# Substitutions at the interface of a nanobody with a family A glycosyltransferase

A strand tyrosine, met by two different loops of the starting nanobody, marks this site on the target, a glycosyltransferase family A protein from Enterobacterales. All structures and binding effects described here are computed, with a model scoring each interface, and none is measured.

Target sequence: MINFTIFTPTYNRADTLERCYRSILLQKRIDIEWLIIDDGSTDNTKFLVEKFMAEGKIRIVYIYQNNAGKQVAWNVAIQNANGQYFIGLDSDDALYEDALSVLFPKNK

Starting binder sequence: QVQLVESGGGLVQAGDSLRLSCAASGRTSSNFQVAWFRQAPGKEREFVAAILLRILVLYYADSVRGRFTISKDNAKNTVNLRMNSLKSEDTAIYYCAATNDTDLERQEELDYYDYWGQGTQVTVSS

Folding the sequences together gives this model.
């Protein structure tokens, strides 16, 4: 079962995307799907995403669209997400270690 | 102390879209969770969607997933529910609810929420 869909709208942010990816990998004991909506990048974004997918460490879904803006990308993400919970993470941001697991308190 | 006021309800036809807003006044925190519930005639109040405002974690009931979108409008400081592809089964009084707690496993529980609005009627006709 996938706990979170993390969706990342991105546009020409290949320079920060690996840091974003690494922060997702640090989330322990959480099943994650990373849904990347590429809003028309012309840099190395696609190449980097293909490298991350080849590593096979998390489930990645990559969707390319002609530049239509962040709201359109967000709507596409919601309709393609398989996670129980949804969270947006910009391509130039990163999650803190344990950012997601602390939202599920032990021993309710 | 937090007060919640819903707006945007009305009468629409099946297939239409409608946007509800929940305005909060008083002291809100970064850990604030806001949820929408609804109560159809003759039924119990049921969960629709929730948003944790600190990191914008979203959660939807299965019956509305893909049709409804919960979001925060930072300019107006409201939590909105955009309802697309409305069906007669969506007819209900819609309530906004909130809590300062961050437990994602309790989002569907009525007694989890400390603050409630008065509700706004949504009616979907054929």
């Amino acid at each position: 079962m996938i706990n979170f869909t993390i969706f990342t709208p991105t546009y020409n942010r290949a320079d920060t995307l690996e840091r974003c990816y690494r922060s997702i990998l640090l989330q322990k004991r959480i099943d994650i799907e990373w849904l990347i909506i590429d809003d028309g990048s012309t840099d190395n974004t696609k190449f980097l995403v293909e490298k991350f997918m080849a590593e096979g460490k998390i489930r990645i879904v990559y969707i390319y669209q002609n530049n239509a803006g962040k709201q359109v990308a967000w709507n596409v993400a919601i309709q393609n997400a398989n996670g129980q919970y949804f969270i947006g993470l910009d391509s130039d941001d990163a999650l803190y270690e344990d950012a997601l697991s602390v939202l599920f308190p032990k021993n309710k | 102390q937090v007060q919640l006021v819903e707006s945007g309800g009305g009468l629409v036809q099946a297939g239409d879209s409608l946007r509800l807003s929940c305005a909060a006044s008083g002291r809100t925190s970064s850990n604030f969770q806001v949820a929408w519930f609804r109560q159809a005639p003759g039924k119990e109040r049921e969960f629709v969607a929730a948003i944790l405002l600190r990191i914008l974690v979203l959660y939807y009931a299965d019956s509305v997933r893909g049709r409804f979108t919960i979001s925060k409008d930072n300019a107006k400081n409201t939590v909105n529910l955009r309802m697309n592809s409305l069906k007669s089964e969506d007819t209900a009084i819609y309530y906004c609810a909130a809590t300062n707690d961050t437990d994602l496993e309790r989002q569907e529980e009525l007694d989890y929420y400390d603050y409630w609005g008065q509700g706004t009627q949504v009616t979907v006709s054929s």

Numbering is sequential along each chain and follows no antibody scheme. The tyrosine is target Y85, which initially meets binder V57 and Y59 in CDR2 and L104 in CDR3. Beside it, target F86 shares a backbone hydrogen bond with binder L58, while target L103, F104 and P105 lie against CDR3. Each trial makes one substitution in the running best and is compared with that design.

## CDR2 along the target strand

Trial 1 makes V57→T in the binder, where the valine rests against target F4 and Y85. The substitution is predicted to be strongly deleterious. No reliable binding pose emerges, so new contacts cannot be assigned. Threonine has nearly the shape of valine, which suggests that the cost lies in placing a hydroxyl against two aromatic rings.

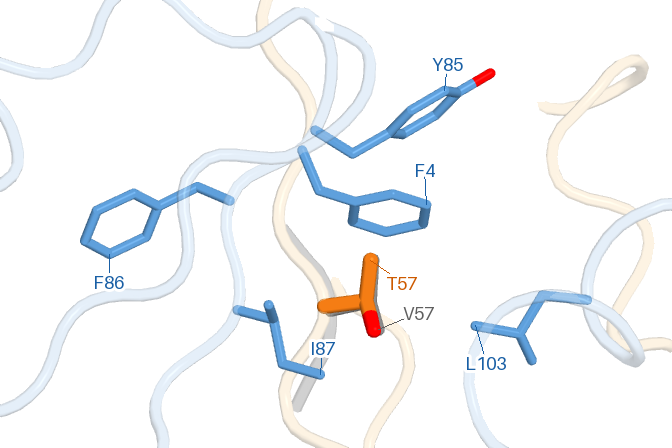
Binder V57→T, with the old side chain in gray, the new one in orange, and target F4, Y85, F86, I87 and L103 in blue. In every panel, a dashed line is a polar contact in that particular model; some don't hold up in repeat predictions, and the text doesn't count them.

Trial 2 introduces L56→E at a binder leucine that only grazes target F86 and I87. This is expected to enhance affinity, and the variant becomes the running best. The glutamate is just as peripheral, and binder framework residues Y60 and R65 lose their packing against target F86. The contacts do not explain the gain, although a charged side chain may suit a position that probably faces solvent.

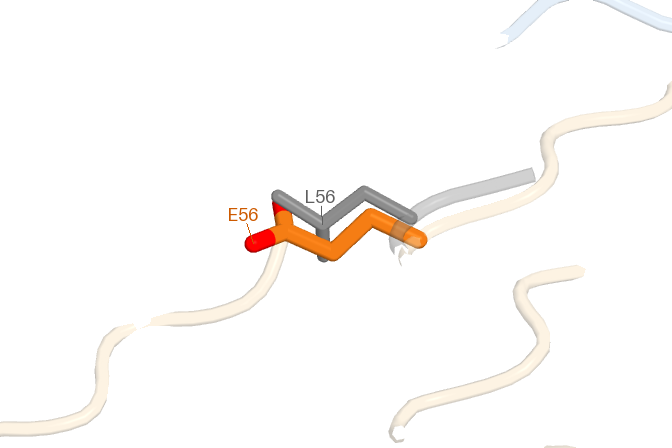
Binder L56→E, with no target residue near enough to be drawn.

In trial 3, V57→I adds a carbon to the binder valine, which now contacts target F4, Y85 and I87. The variant is inferior by the score, and valine stays. Isoleucine touches the same three residues and is also hydrophobic and β-branched, so the likely difficulty is a lack of room.

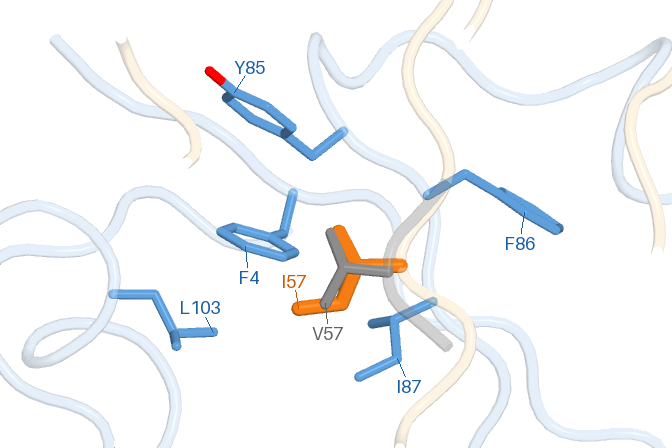
Binder V57→I among target F4, Y85, F86, I87 and L103.

## CDR3 and the target's C-terminal segment

Trial 4 applies E105→N to a binder glutamate lying against target F104. The change is predicted to be beneficial and is carried forward with E56. Asparagine preserves that contact and adds a hydrogen bond to the backbone of target P105. Its amide can donate to a backbone carbonyl, as a carboxylate cannot, which plausibly accounts for the gain.

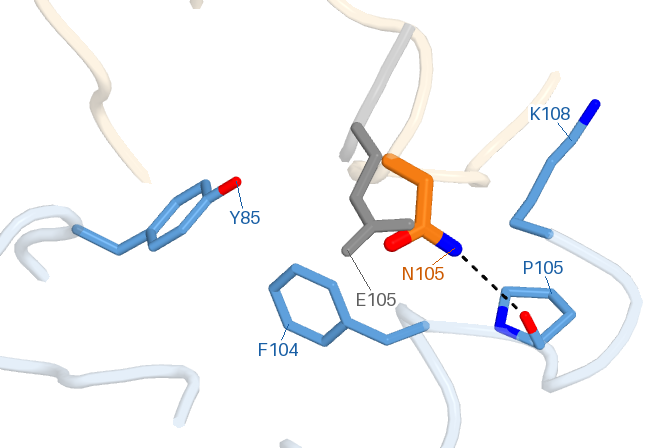
Binder E105→N near target Y85, F104, P105 and K108.

Binder L104 nestles against target Y85, L103 and F104 and shares a backbone hydrogen bond with target L103. Trial 5 makes L104→S, which is expected to reduce affinity sharply. The model no longer places the binder with confidence. A small polar side chain probably leaves the hydrophobic surface of these three residues uncovered, removing an anchor for CDR3.

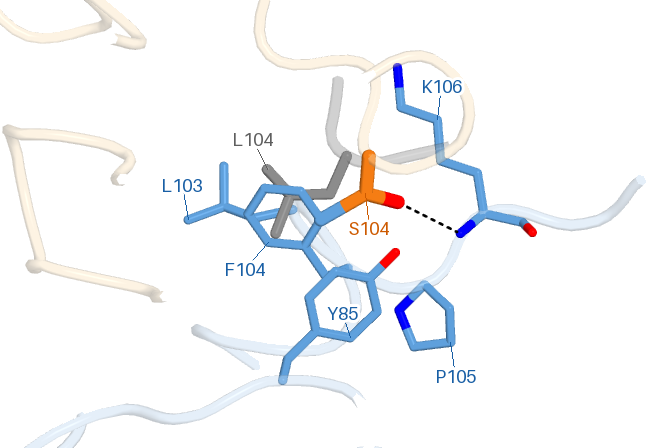
Binder L104→S with target Y85, L103, F104, P105 and K106.

Trial 6 replaces the same binder leucine through L104→F, offering a ring to target Y85, L103 and F104. By the score, the result is inferior to the running best. Phenylalanine retains all three contacts and the backbone hydrogen bond, so no lost partner explains the decline. A flat ring may fit this space less closely than a branched aliphatic chain.

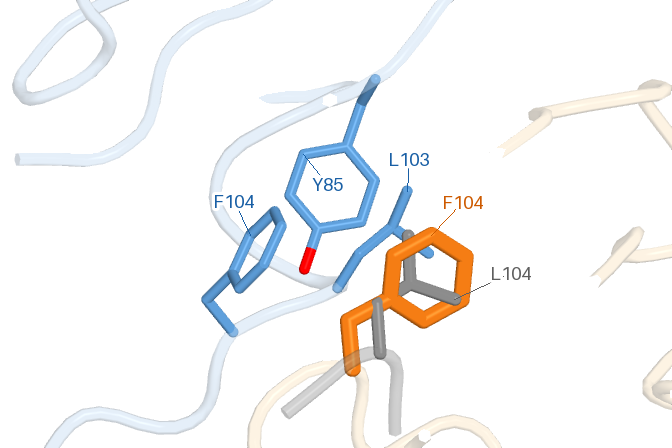
Binder L104→F beside target Y85, L103 and F104.

In trial 7, N105→D alters the binder asparagine that contacts target F104 and bonds to the backbone of target P105. A strongly deleterious effect is predicted. Aspartate loses the hydrogen bond and merely brushes target Y85 and F104. Because the two side chains are almost equal in size, the comparison supports a preference for a neutral donor over a negative charge.

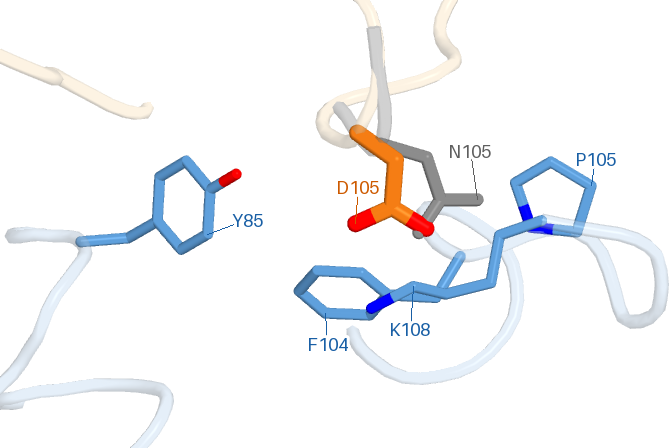
Binder N105→D near target Y85, F104, P105 and K108.

Trial 8 tests Q107→W at a binder glutamine in marginal contact with target Y85. The variant is far inferior by the score. Tryptophan does settle against that tyrosine, binder I55 and T102 reach target L103, and binder L104 reaches target F4. However, binder V57 parts from target Y85, and binder N105 loses its hydrogen bond. The bulky ring appears to shift the interface, trading useful interactions for less useful ones.

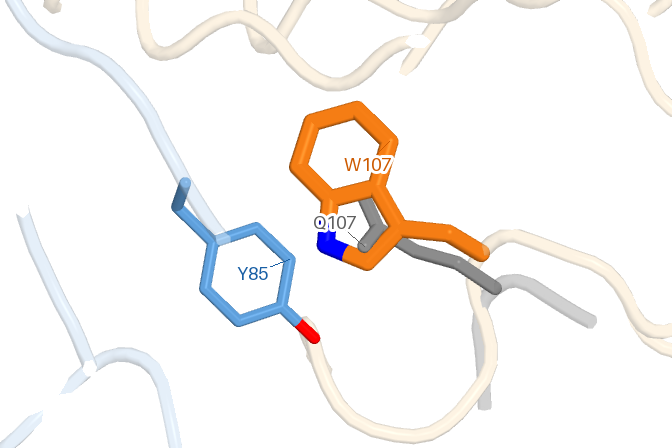
Binder Q107→W next to target Y85.

With L104→W, trial 9 puts the largest side chain where the binder leucine meets target Y85, L103 and F104. Affinity is expected to fall greatly. Those side-chain contacts persist, and binder Q107 gains a hydrogen bond to target Y85, but the backbone bond to target L103 disappears. Target P105 also loses its packing with binder D103 and its bond with binder N105. The indole probably wedges CDR3 away from the target backbone.

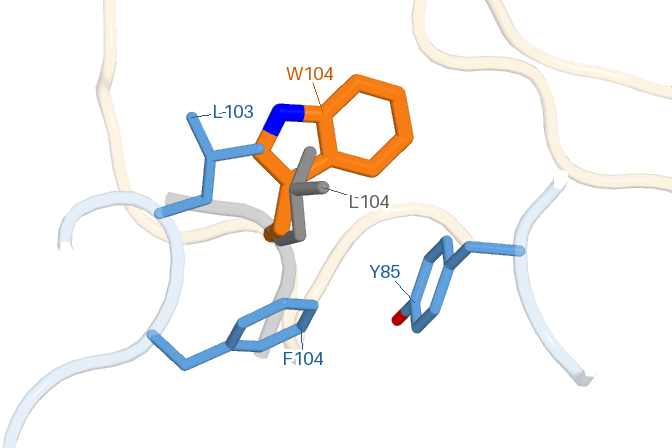
Binder L104→W beside target Y85, L103 and F104.

Trial 10, D103→E, lengthens a binder aspartate that lies against target P105 and K108. It is predicted to be highly deleterious. Glutamate keeps only the proline contact, and the hydrogen bond from binder N105 is lost. Since the charge is unchanged, the extra methylene is the likely cause, perhaps by displacing the neighboring part of the loop.

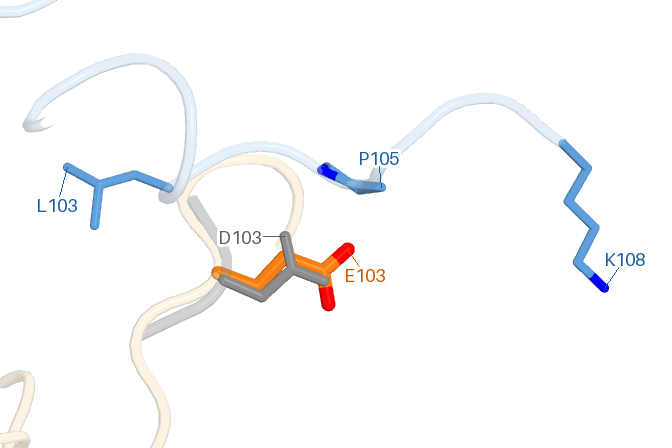
Binder D103→E with target L103, P105 and K108.

Binder T102, which just skims target L103, undergoes T102→R in trial 11. The substitution is expected to reduce affinity. Arginine makes the same glancing contact and finds no new partner. The contacts offer no clear cause, though a long, charged side chain has little to gain beside a leucine.

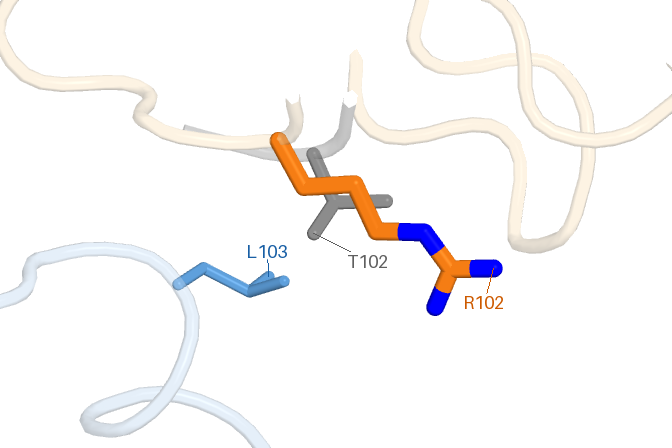
Binder T102→R near target L103.

## CDR2 and the surface around target I87 and L103

Trial 12 makes L52→F in the running best, which carries E56 and N105, at a binder leucine resting on target L103. The variant is inferior by the score. Phenylalanine maintains the contact, and binder I55 now also reaches target L103. The decline is not evident from these contacts, but the rigid ring may be harder to accommodate.

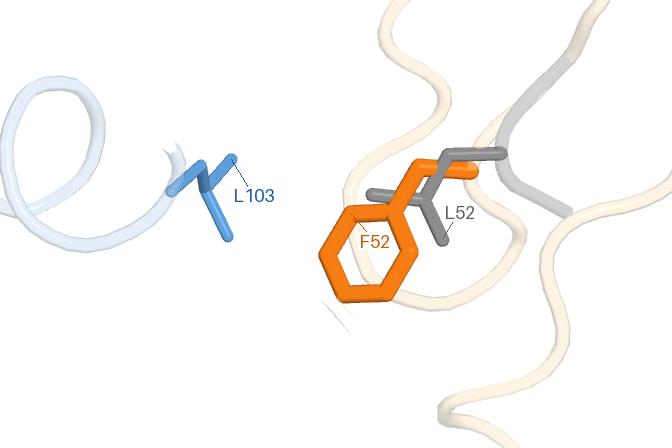
Binder L52→F against target L103.

In trial 13, V57→L changes the binder valine seated among target F4, Y85 and I87. A large reduction in affinity is expected. Leucine touches the same residues and binder Q107 gains a hydrogen bond to target Y85, but binder L52 leaves target L103 and binder L104 no longer packs against target Y85. Together with the isoleucine result, this suggests a tight space where added volume displaces neighbors.

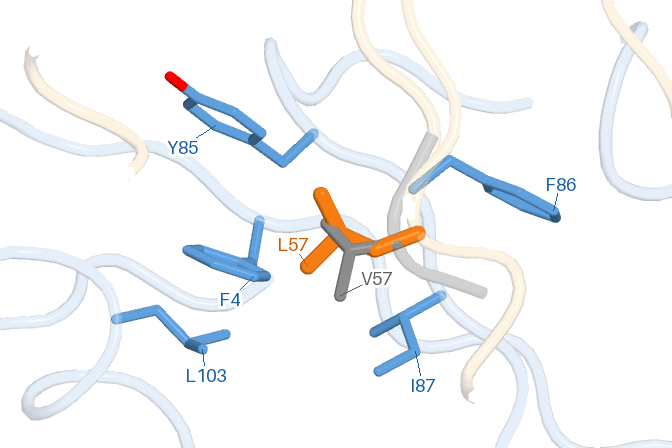
Binder V57→L among target F4, Y85, F86, I87 and L103.

Trial 14 introduces I55→M at a binder isoleucine that contacts target I87. The variant is superior by the score and becomes the running best. Methionine keeps that contact and extends to target L103. Its flexible, unbranched chain probably lets it bridge the two aliphatic residues without disturbing the rest of the interface.

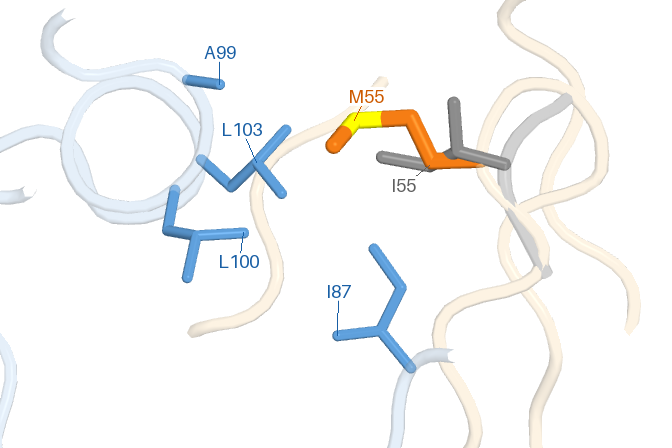
Binder I55→M with target I87, A99, L100 and L103.

Trial 15 follows with M55→A, shortening the binder side chain that spans target I87 and L103. This is predicted to be strongly deleterious, so methionine is retained. Alanine scarcely reaches target I87 and loses target L103 altogether, consistent with a need for nonpolar reach at this position.

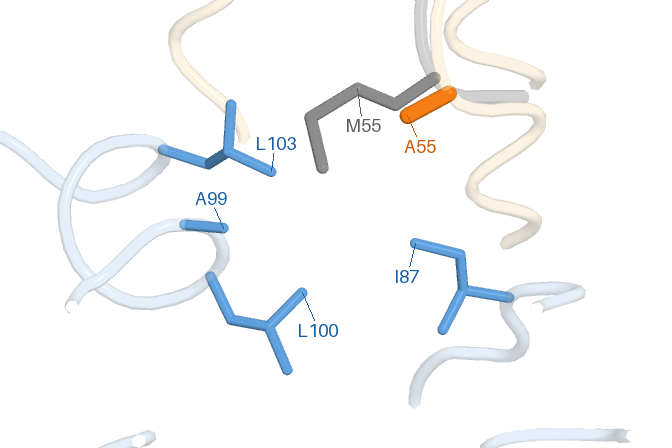
Binder M55→A with target I87, A99, L100 and L103.

In trial 16, E56→P replaces the binder glutamate at the fringe of target F86 and I87. The change is expected to reduce affinity. Proline has equally little direct contact, but binder M55 loses target L103 and binder V57 loses target I87. Its ring likely constrains the backbone in a way that misaligns both neighbors.

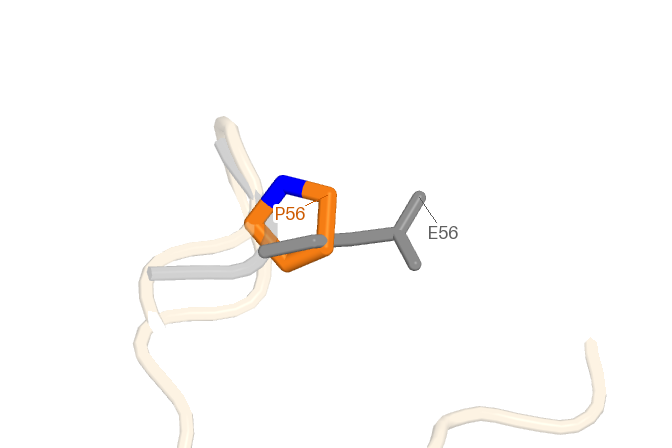
Binder E56→P, with no target residue close enough to appear.

## CDR3 beside target L103 and P105

Trial 17 applies D103→S to the binder aspartate, which in the running best leans on target P105. The prediction is that it is deleterious. Serine keeps the contact, and binder L104 gains one with target F4. Binder N105, however, shifts its packing from target F104 to P105 and loses its hydrogen bond. Both replacements of the aspartate break this bond, suggesting that it helps position the loop.

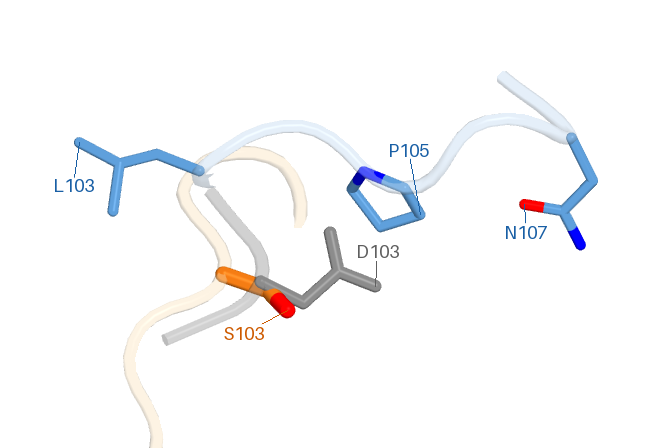
Binder D103→S near target L103, P105 and N107.

Trial 18 tests L104→F with M55 now present in the binder. Here the leucine contacts target Y85, L103 and F104, and its backbone forms hydrogen bonds with the first two. As in trial 6, the variant is inferior by the score. Phenylalanine keeps the packing and the bond to target L103 but loses the bond to target Y85, while binder L52 and M55 both separate from target L103. The ring may crowd the region where the two loops converge.

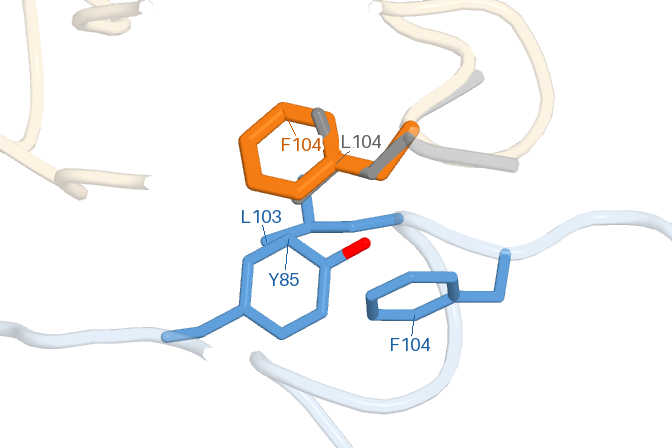
Binder L104→F with target Y85, L103 and F104.

Trial 19 makes T102→N at the binder threonine that lightly touches target L103. The substitution is predicted to be about neutral, and threonine is kept. Asparagine has the same slight contact. This edge position seems to accept a compact polar residue more readily than the long, charged arginine.

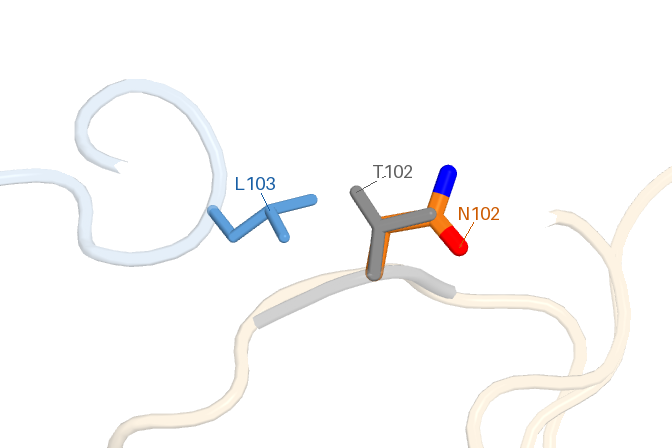
Binder T102→N near target L103.

## The interface as a whole

The overall best design is that of trial 14, combining L56→E, E105→N and I55→M. It is far superior to the starting nanobody by the score, and its interface is predicted with confidence.

Final binder sequence: QVQLVESGGGLVQAGDSLRLSCAASGRTSSNFQVAWFRQAPGKEREFVAAILLRMEVLYYADSVRGRFTISKDNAKNTVNLRMNSLKSEDTAIYYCAATNDTDLNRQEELDYYDYWGQGTQVTVSS

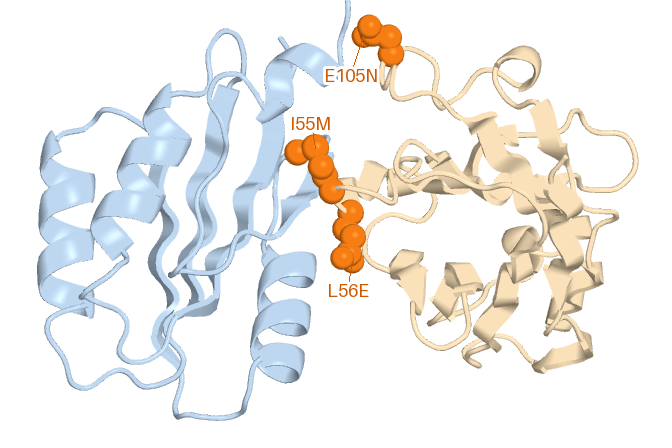
The final complex, with the target in pale blue, the binder in pale orange, and the side chains from I55→M, L56→E and E105→N as orange spheres.

The predictions favor a binder that covers the hydrophobic surface of target F4, Y85, I87, L103 and F104 with closely sized, nonaromatic side chains. Binder positions 57 and 104 appear to carry this fit, with valine and leucine preferred to every polar or larger replacement tried. Methionine at binder position 55 links target I87 to L103, and leucine is favored over phenylalanine at binder position 52. Binder L58 packs against target W74 and F86 and pairs with the F86 backbone, binder Y59 covers target Q84 and Y85, and binder R65 bonds to the backbone of target G83, although no trial tests these three positions.

Around this core, the predictions favor asparagine at binder position 105, as a neutral donor to the backbone of target P105, supported by aspartate at binder position 103. At the binder's margins they favor glutamate at 56 and a compact polar residue at 102. They disfavor a negative charge at binder position 105, alanine at 55, proline at 56, arginine at 102 and tryptophan at 104 or 107. Added contacts are not predicted to help when they come at the expense of the packing on target Y85 or the hydrogen bonds to the target backbone.